The surface this nanobody covers is a threonine-rich strand, the loops around it and a tyrosine on a nearby helix. It belongs to phosphohistidine phosphatase SixA from Cellvibrionaceae. Nothing here comes from an assay: all structures and effects on binding are model predictions.

Target: MELFVLRHGHAEAEASSDSLRPLSATGAKEIAEIYSKCSDSLANVELILVSPYVRAQQTLSTLTDLSPHLQNVPQQTTTLLVPGASSMAIIDYLYTQATECSVGSILLVSHQPLVGTLVDSLCNLDPGCYRMGTAAMASIDADVVAAGCAELRWLRHP

Starting nanobody: DVQLVESGGGSVQAGGSLRLSCAASGKGFNPFYMGWFRQAPGKEREGVAAGSFVFGPTYYADSVKGRFTVSLDNAENTVYLQMNSLKPEDTALYYCAAVQIYTDNPLLPSAYDYWGQGTQVTVSS

Predicted starting complex, target first:
């Protein structure tokens, strides 16, 4: 399975609650920049998983507005990808998608600290070895979707 | 591991009231929906009421609308079902369920991944 892990773009600091903080204008520019660097890699994505938080939803809609392919990819909005979620829980879900549904390429749109923990866990990296800034994208090659069983192919920043 | 623990079932006369509660436990467990389902003897499990921890809407089967009220406690990952004006046809085993994925059909049993063991509600005439 190929995994793409995208941290949402820069978000406004203030909203009525954290989950409602919207993507900023800077964040929208960041998404355009990361897409220009990754568009060829994203052409084979078969499933999108996205956090219900407004900034993640808006990151995804900004990305799909740029990509004819991604507009047609099935999406699942899930609390498995909220900031405080367990990396083990999302790994188990991805394993099921690979084994029971034969999904070969997934895009995840999520938050720190989860995206950093997920990349470090899958690829057996030291914590803090690679920083996931806003709109950073990691590409992971996982023949087996399990902790320590995947390889980080690249990490790109906008 | 995720566990759902129901409470509040029992026997009541027709026209009476009961309140069910269900707490979800598990480190890092963040439900999208929690809901109530019921199964009477010889019938299929059916959705009764559900609520979203993310958006805020509640959902009801037509047969219980206006009599039952679902409510949520986000801090405790807990769902409640207030059952008023109970009828003999409400007699069933009531299950709590949870799921972490958005669904258009939160009253559909197949949308849910986690289930409690059920609590009996018996309404006598």
């Amino acid at each position: 399975m190929e995994l793409f892990v995208l941290r949402h773009g820069h978000a406004e600091a203030e909203a009525s609650s954290d989950s409602l903080r919207p993507l900023s204008a800077t964040g929208a520019k960041e998404i355009a920049e990361i897409y220009s660097k990754c568009s060829d890699s994203l052409a084979n994505v078969e499933l999108i998983l996205v956090s219900p938080y407004v900034r993640a939803q808006q990151t995804l809609s900004t990305l799909t507005d740029l990509s004819p392919h991604l507009q047609n990819v099935p999406q699942q909005t899930t609390t498995l990808l909220v900031p405080g979620a367990s990396s083990m829980a999302i790994i188990d879900y991805l394993y099921t998608q690979a084994t029971e549904c034969s999904v070969g390429s997934i895009l995840l749109v999520s938050h720190q600290p989860l995206v950093g923990t997920l990349v470090d866990s899958l690829c057996n990296l030291d914590p803090g070895c690679y920083r996931m800034g806003t709109a950073a994208m990691a590409s992971i090659d996982a023949d087996v979707v399990a902790a320590g069983c995947a390889e980080l192919r690249w990490l790109r920043h906008p | 591991d995720v566990q759902l623990v129901e409470s509040g079932g029992g026997s009541v006369q027709a026209g009476g009231s009961l309140r069910l509660s269900c707490a979800a436990s598990g480190k890092g467990f963040n439900p999208f929906y929690m809901g109530w389902f019921r199964q009477a003897p010889g019938k299929e499990r059916e959705g009764v009421a559900a609520g979203s921890f993310v958006f805020g809407p509640t959902y009801y089967a037509d047969s219980v609308k206006g009599r039952f009220t679902v409510s949520l406690d986000n801090a405790e990952n807990t769902v409640y079902l207030q059952m008023n004006s109970l009828k003999p046809e409400d007699t069933a085993l009531y299950y709590c369920a949870a799921v972490q994925i958005y669904t258009d059909n939160p009253l559909l049993p197949s949308a849910y991944d986690y289930w409690g063991q059920g609590t009996q509600v018996t309404v006598s005439s």

Numbering runs sequentially along each chain, without an antibody scheme. Initially, the binder's CDR3 pairs backbones with the target's strand region, Q100 with T79 and Y102 with T77, while I101 rests on target Y93. In CDR1, N30 meets target T79 and V82, and F32 covers P52, T77 and T79. V54 in CDR2 also contacts target P52.

Each candidate mutates the binder and is compared with the parent sequence, the best design so far.

## Candidate 1

Is F32I/Y102F predicted to be affinity-enhancing, affinity-reducing or neutral?

Result: Strongly affinity-reducing in the model, which finds no reliable pose. Isoleucine replaces the ring covering target P52, T77 and T79, while phenylalanine removes a hydroxyl near T77. Their effects cannot be separated here.

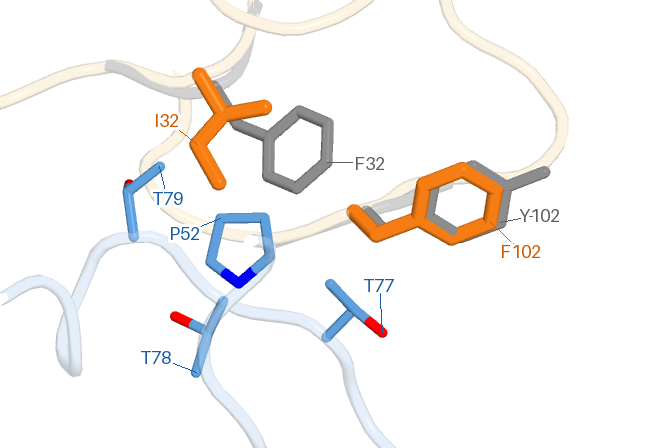
F32I/Y102F overlaid on the parent pose near target P52 and T77–T79, with old side chains gray, new ones orange and target residues blue. Throughout, dashed lines are the polar contacts of just the one model drawn; the description keeps to bonds found in a majority of the models.

## Candidate 2

How would N30Q/F32A/I101L/Y102H change the interaction?

Result: It would weaken it greatly, the model predicts. Four contact residues change and no dependable complex emerges. Alanine removes most of the side chain over target P52, a plausible but untested cause.

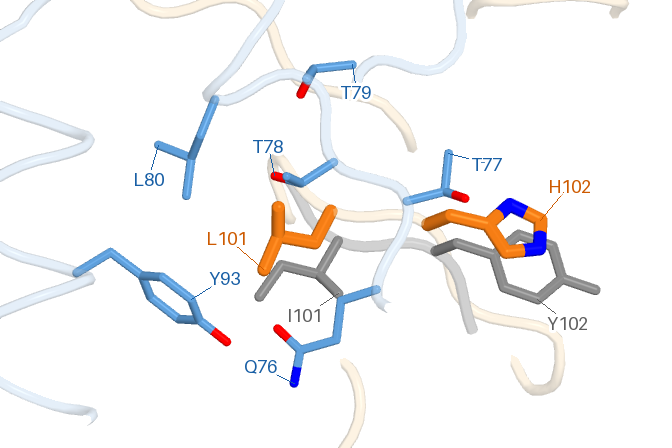
I101L and Y102H on the parent pose, beside target Q76–L80 and Y93.

## Candidate 3

Does N30I/I101T bind better or worse than the parent sequence?

Result: Worse; predicted binding drops sharply, leaving the pose uncertain. Position 30, beside target V82, becomes hydrophobic, while position 101 turns smaller and polar against target Y93. Either could be responsible.

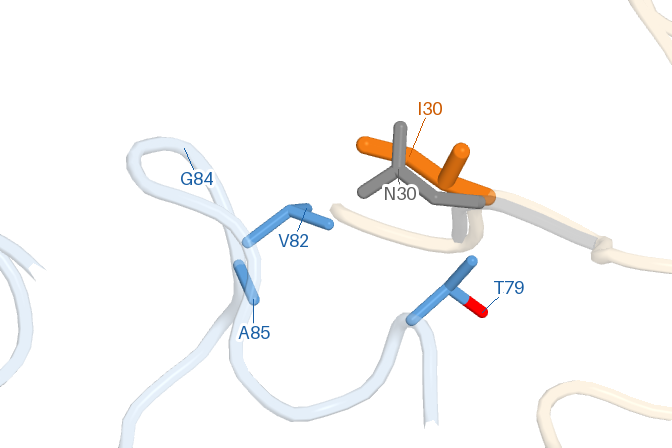
N30I on the parent pose, near target T79, V82, G84 and A85.

## Candidate 4

Would F32N enhance affinity, reduce it or leave it unchanged?

Result: Computed affinity falls steeply, and the binder has no convincing placement. A small polar amide probably cannot replace the ring's nonpolar contact with target P52 and the neighboring threonines.

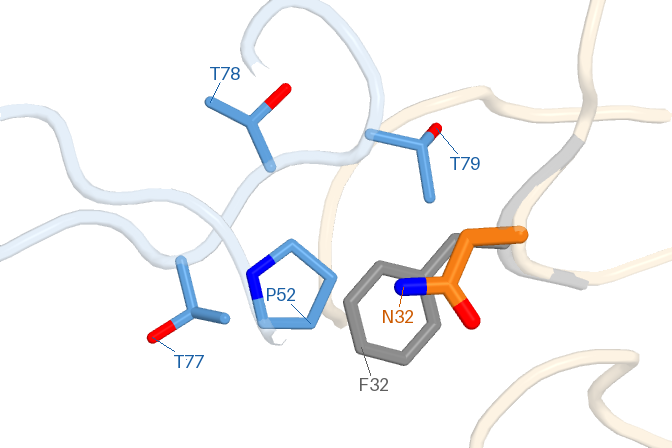
F32N on the parent pose, facing target P52 and T77–T79.

## Candidate 5

What would Q100N do to the interaction?

Result: It is predicted to weaken it severely, with no trustworthy pose. Q100 lies against target L80 and hydrogen-bonds through its backbone to T78 and T79. Asparagine brings the polar amide closer to that backbone, which may disturb the pairing or the contact with L80.

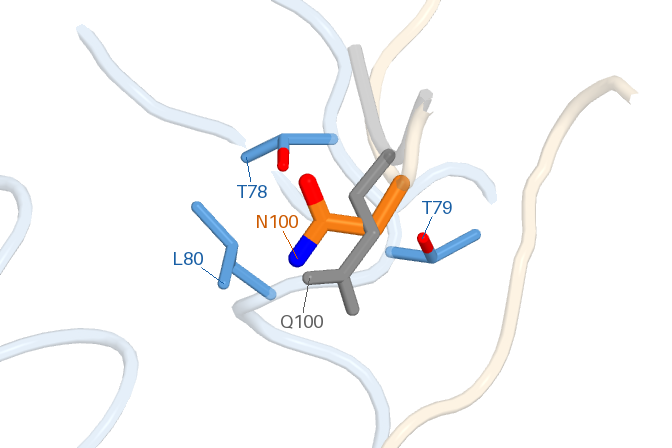
Q100N on the parent pose, alongside target T78, T79 and L80.

## Candidate 6

Is P31S a better or worse binder than the parent sequence?

Result: Neither; predicted binding is about the same. Proline and serine both just graze target T79, suggesting that this CDR1 position contributes little directly. The parent keeps P31.

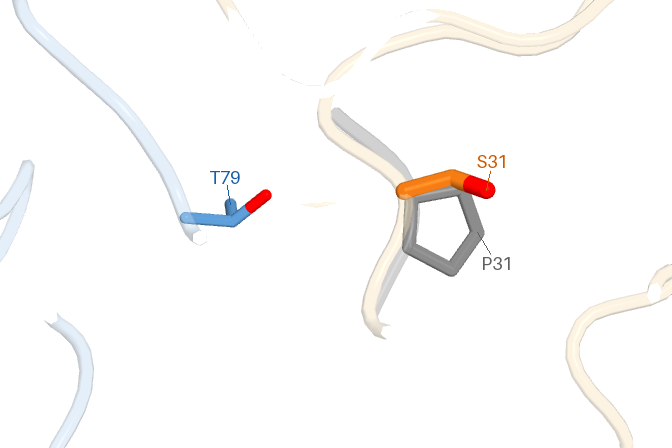
P31S beside target T79.

## Candidate 7

Should V54I/Q100V count as affinity-enhancing, affinity-reducing or neutral?

Result: Affinity-enhancing, by prediction. The longer I54 keeps target P52 and also reaches T79. V100 preserves the backbone hydrogen bonds and sets a compact hydrophobic group against target L80. Branching close to the backbone also suits strand geometry. Either mutation may supply the gain, and both enter the parent sequence.

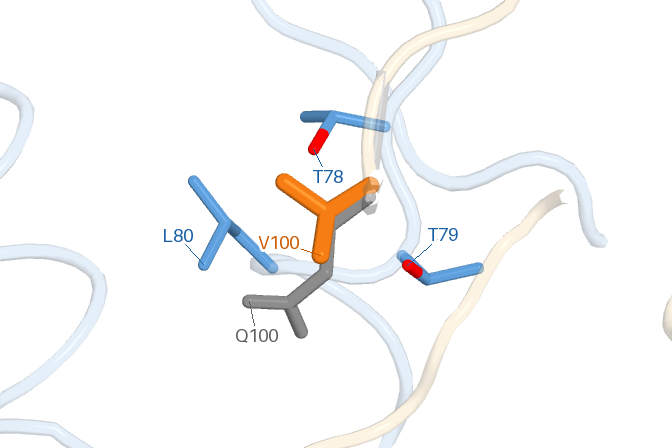
Q100V against target T78, T79 and L80.

## Candidate 8

How would N30R/I101Y affect the interaction?

Result: It would be much weaker in the model, which cannot settle on a pose. A long, charged arginine near target V82 or a bulky ring near Y93 could each be hard to accommodate.

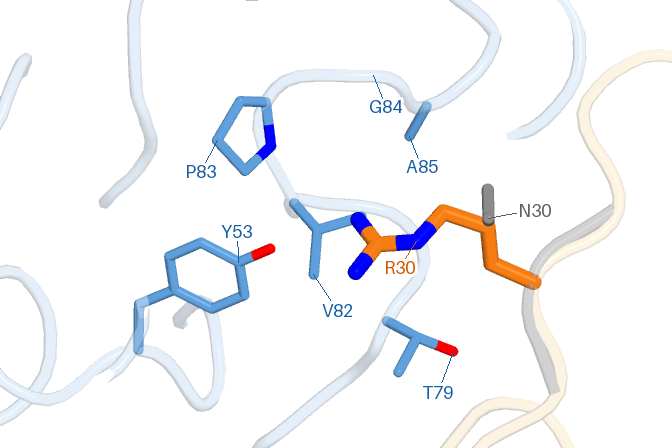
N30R on the parent pose, near target Y53, T79 and V82–A85.

## Candidate 9

Does G28D/F32M bind better or worse than its parent?

Result: Worse; computed binding drops. D28 contacts target S86, which glycine only brushed, and M32 adds T78 to the ring's former partners. These added contacts do not explain the loss, though giving up glycine's backbone freedom in CDR1 might.

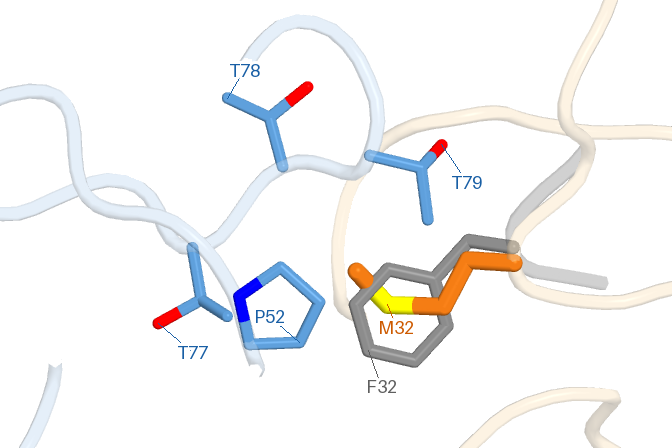
F32M beside target P52 and T77–T79.

## Candidate 10

Does N30I/V99T/Y102F/L108R enhance affinity, reduce it or neither?

Result: It enhances predicted affinity, and all four mutations are carried forward. I30 retains the backbone hydrogen bond to target T79 and lies against T79, V82 and A85, a patch that plausibly suits a hydrophobic side chain. F102 holds T77 as tyrosine did. Positions 99 and 108 in CDR3 make no lasting target contact before or after.

No single mutation can be credited. Still, N30I and Y102F both appeared in earlier losing candidates, so their context evidently matters.

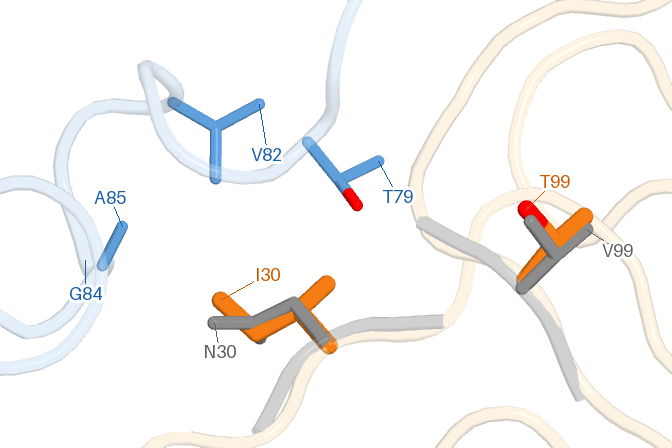
N30I and V99T, with target T79, V82, G84 and A85.

## Candidate 11

How would F32L/F55H/I101Y/F102L alter the interaction?

Result: It would weaken it drastically, by prediction, and no credible pose remains. Two nonpolar rings around target P52 are replaced, as is the one on T77. Tyrosine also adds bulk where I101 now lightly touches target Q76–T78 and Y93. I101Y has appeared in two large losses, but never alone.

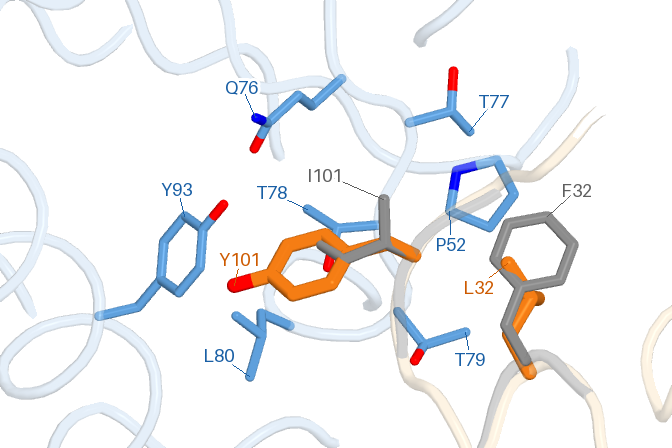
I101Y and F32L on the parent pose, with target P52, Q76–L80 and Y93.

## Candidate 12

Does I101T bind better or worse than the parent sequence?

Result: Worse; modelled binding declines. Threonine still skims target T77 and T78 but no longer reaches Q76 or Y93, and binder I30 loses its contact with A85. Isoleucine's nonpolar reach seems useful even when its contacts are light. This may also explain part of candidate 3's loss.

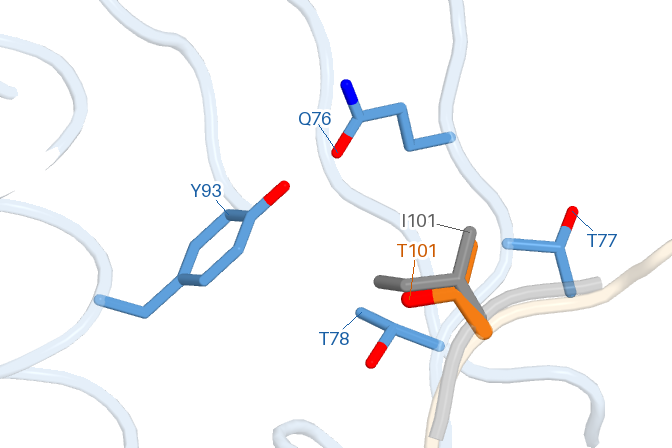
I101T near target Q76–T78 and Y93.

## Candidate 13

Is P31H/F102Y affinity-enhancing, affinity-reducing or neutral?

Result: Affinity-reducing, according to the model. H31 grazes target T79 as proline did, and Y102 keeps both the backbone pairing and the packing with T77. The contacts offer no explanation, and the restored hydroxyl cannot be blamed separately from the histidine.

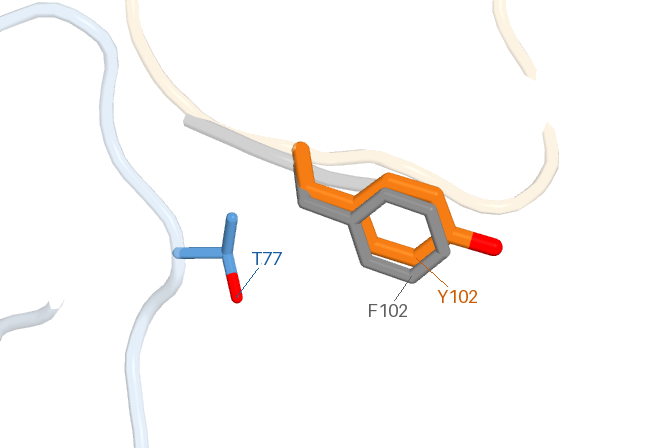
F102Y next to target T77.

## Candidate 14

What would G28N/V100L do to the interaction?

Result: It is expected to weaken it. N28 gains contact with target S86, while L100 keeps valine's hydrogen bonds and its contact with L80. The cause is unclear, but as in candidate 9, replacing G28 and pressing on S86 accompanies a loss.

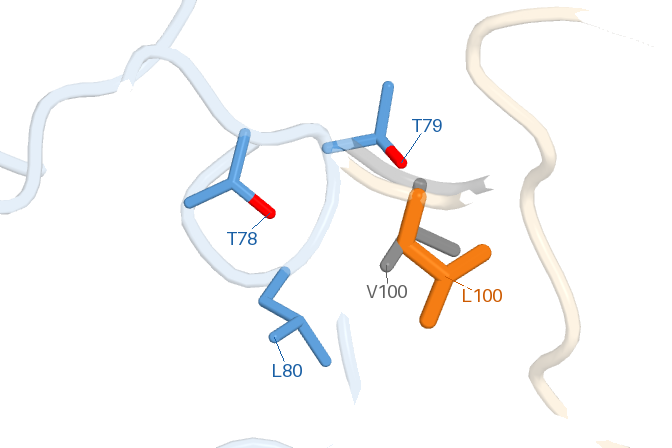
V100L alongside target T78, T79 and L80.

## Candidate 15

Would P31Q/V100Y bind better or worse than its parent?

Result: Worse; predicted binding falls heavily, with no reliable docking. Tyrosine may be too large for valine's place against target L80, crowding the backbone pairing. Glutamine near T79 could also contribute.

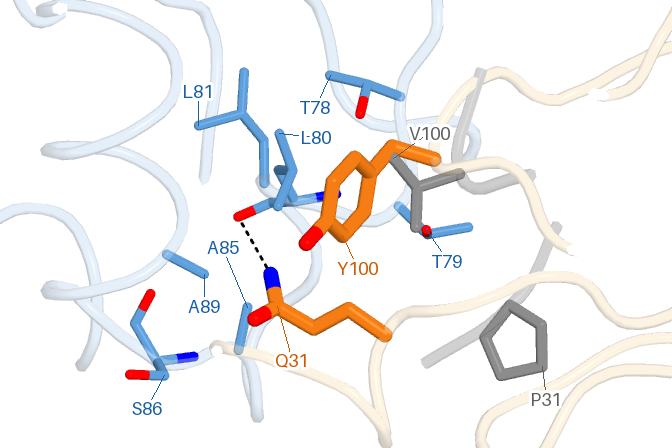
V100Y and P31Q, with target T78–L81, A85, S86 and A89.

## Candidate 16

How does P31I/F32Y/I101V/F102R classify: affinity-enhancing, affinity-reducing or neutral?

Result: Strongly affinity-reducing in the prediction, and the pose is unresolved. The mutations replace proline near target T79, add a hydroxyl near P52, shorten the side chain facing Y93 and put a charge on T77. Several could be costly, but none is isolated.

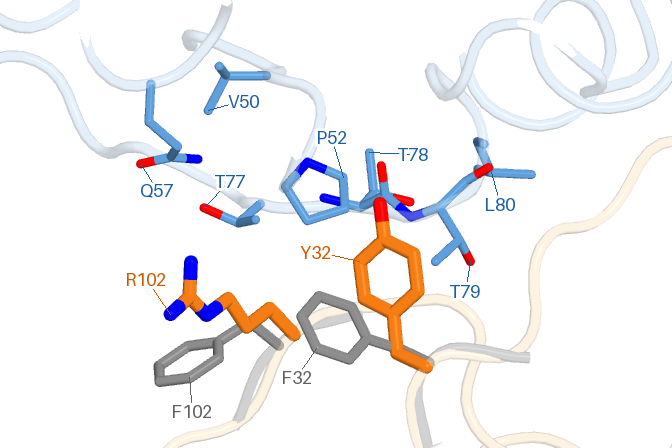
F32Y and F102R on the parent pose, near target V50, P52, Q57 and T77–L80.

## Candidate 17

How would F32L change the interaction?

Result: It would strengthen it, the model predicts, and L32 is kept. Leucine holds target P52 and T79 but gives up T77. Binder F55, which only brushed P52, now packs against it. Meanwhile I54 loses contact with T79, and V100 loses a hydrogen bond to T79 while keeping their backbone pairing.

The smaller hydrophobic side chain may let CDR2 settle around P52. Candidate 11 also carried F32L, so its loss probably involved the accompanying mutations.

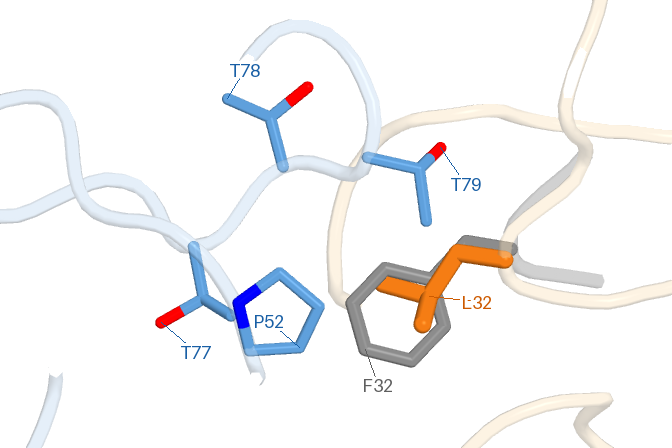
F32L against target P52 and T77–T79.

## What this target wants

The best design overall is candidate 17, carrying N30I/F32L/V54I/V99T/Q100V/Y102F/L108R. Its modelled interface is confident, and its predicted binding is far better than the starting nanobody's.

Final nanobody: DVQLVESGGGSVQAGGSLRLSCAASGKGFIPLYMGWFRQAPGKEREGVAAGSFIFGPTYYADSVKGRFTVSLDNAENTVYLQMNSLKPEDTALYYCAATVIFTDNPLRPSAYDYWGQGTQVTVSS

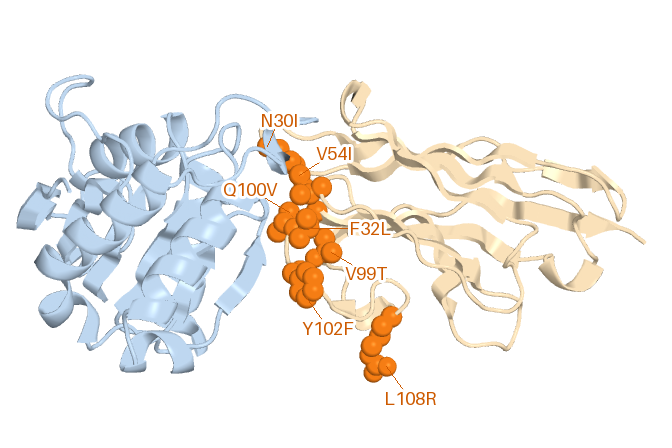
The final complex, with the target pale blue, the binder pale orange and side chains that differ from the start as orange spheres.

The predictions favor backbone pairing with target T77 and T79, surrounded by well-sized hydrophobic side chains. In the binder's CDR3, that means compact V100 against target L80, I101 reaching Y93 and an aromatic residue at 102 on T77, here phenylalanine. In CDR1 and CDR2, I30 covers target T79, V82, G84 and A85, while L32, I54 and F55 gather around P52. Leucine's advantage at 32 is demonstrated by a single mutation in the model, whereas the other gains came in groups.

The clearest things to avoid are small polar replacements at the core: asparagine at binder position 32 or 100, and threonine at 101. Tyrosine at 100 or 101, arginine at 30 or 102, and replacements of G28 are also suspect, though only tested in combination. Hydrophobicity alone is not enough, since designs with I32, M32 or L100 also lost, and extra contacts do not guarantee better predicted binding.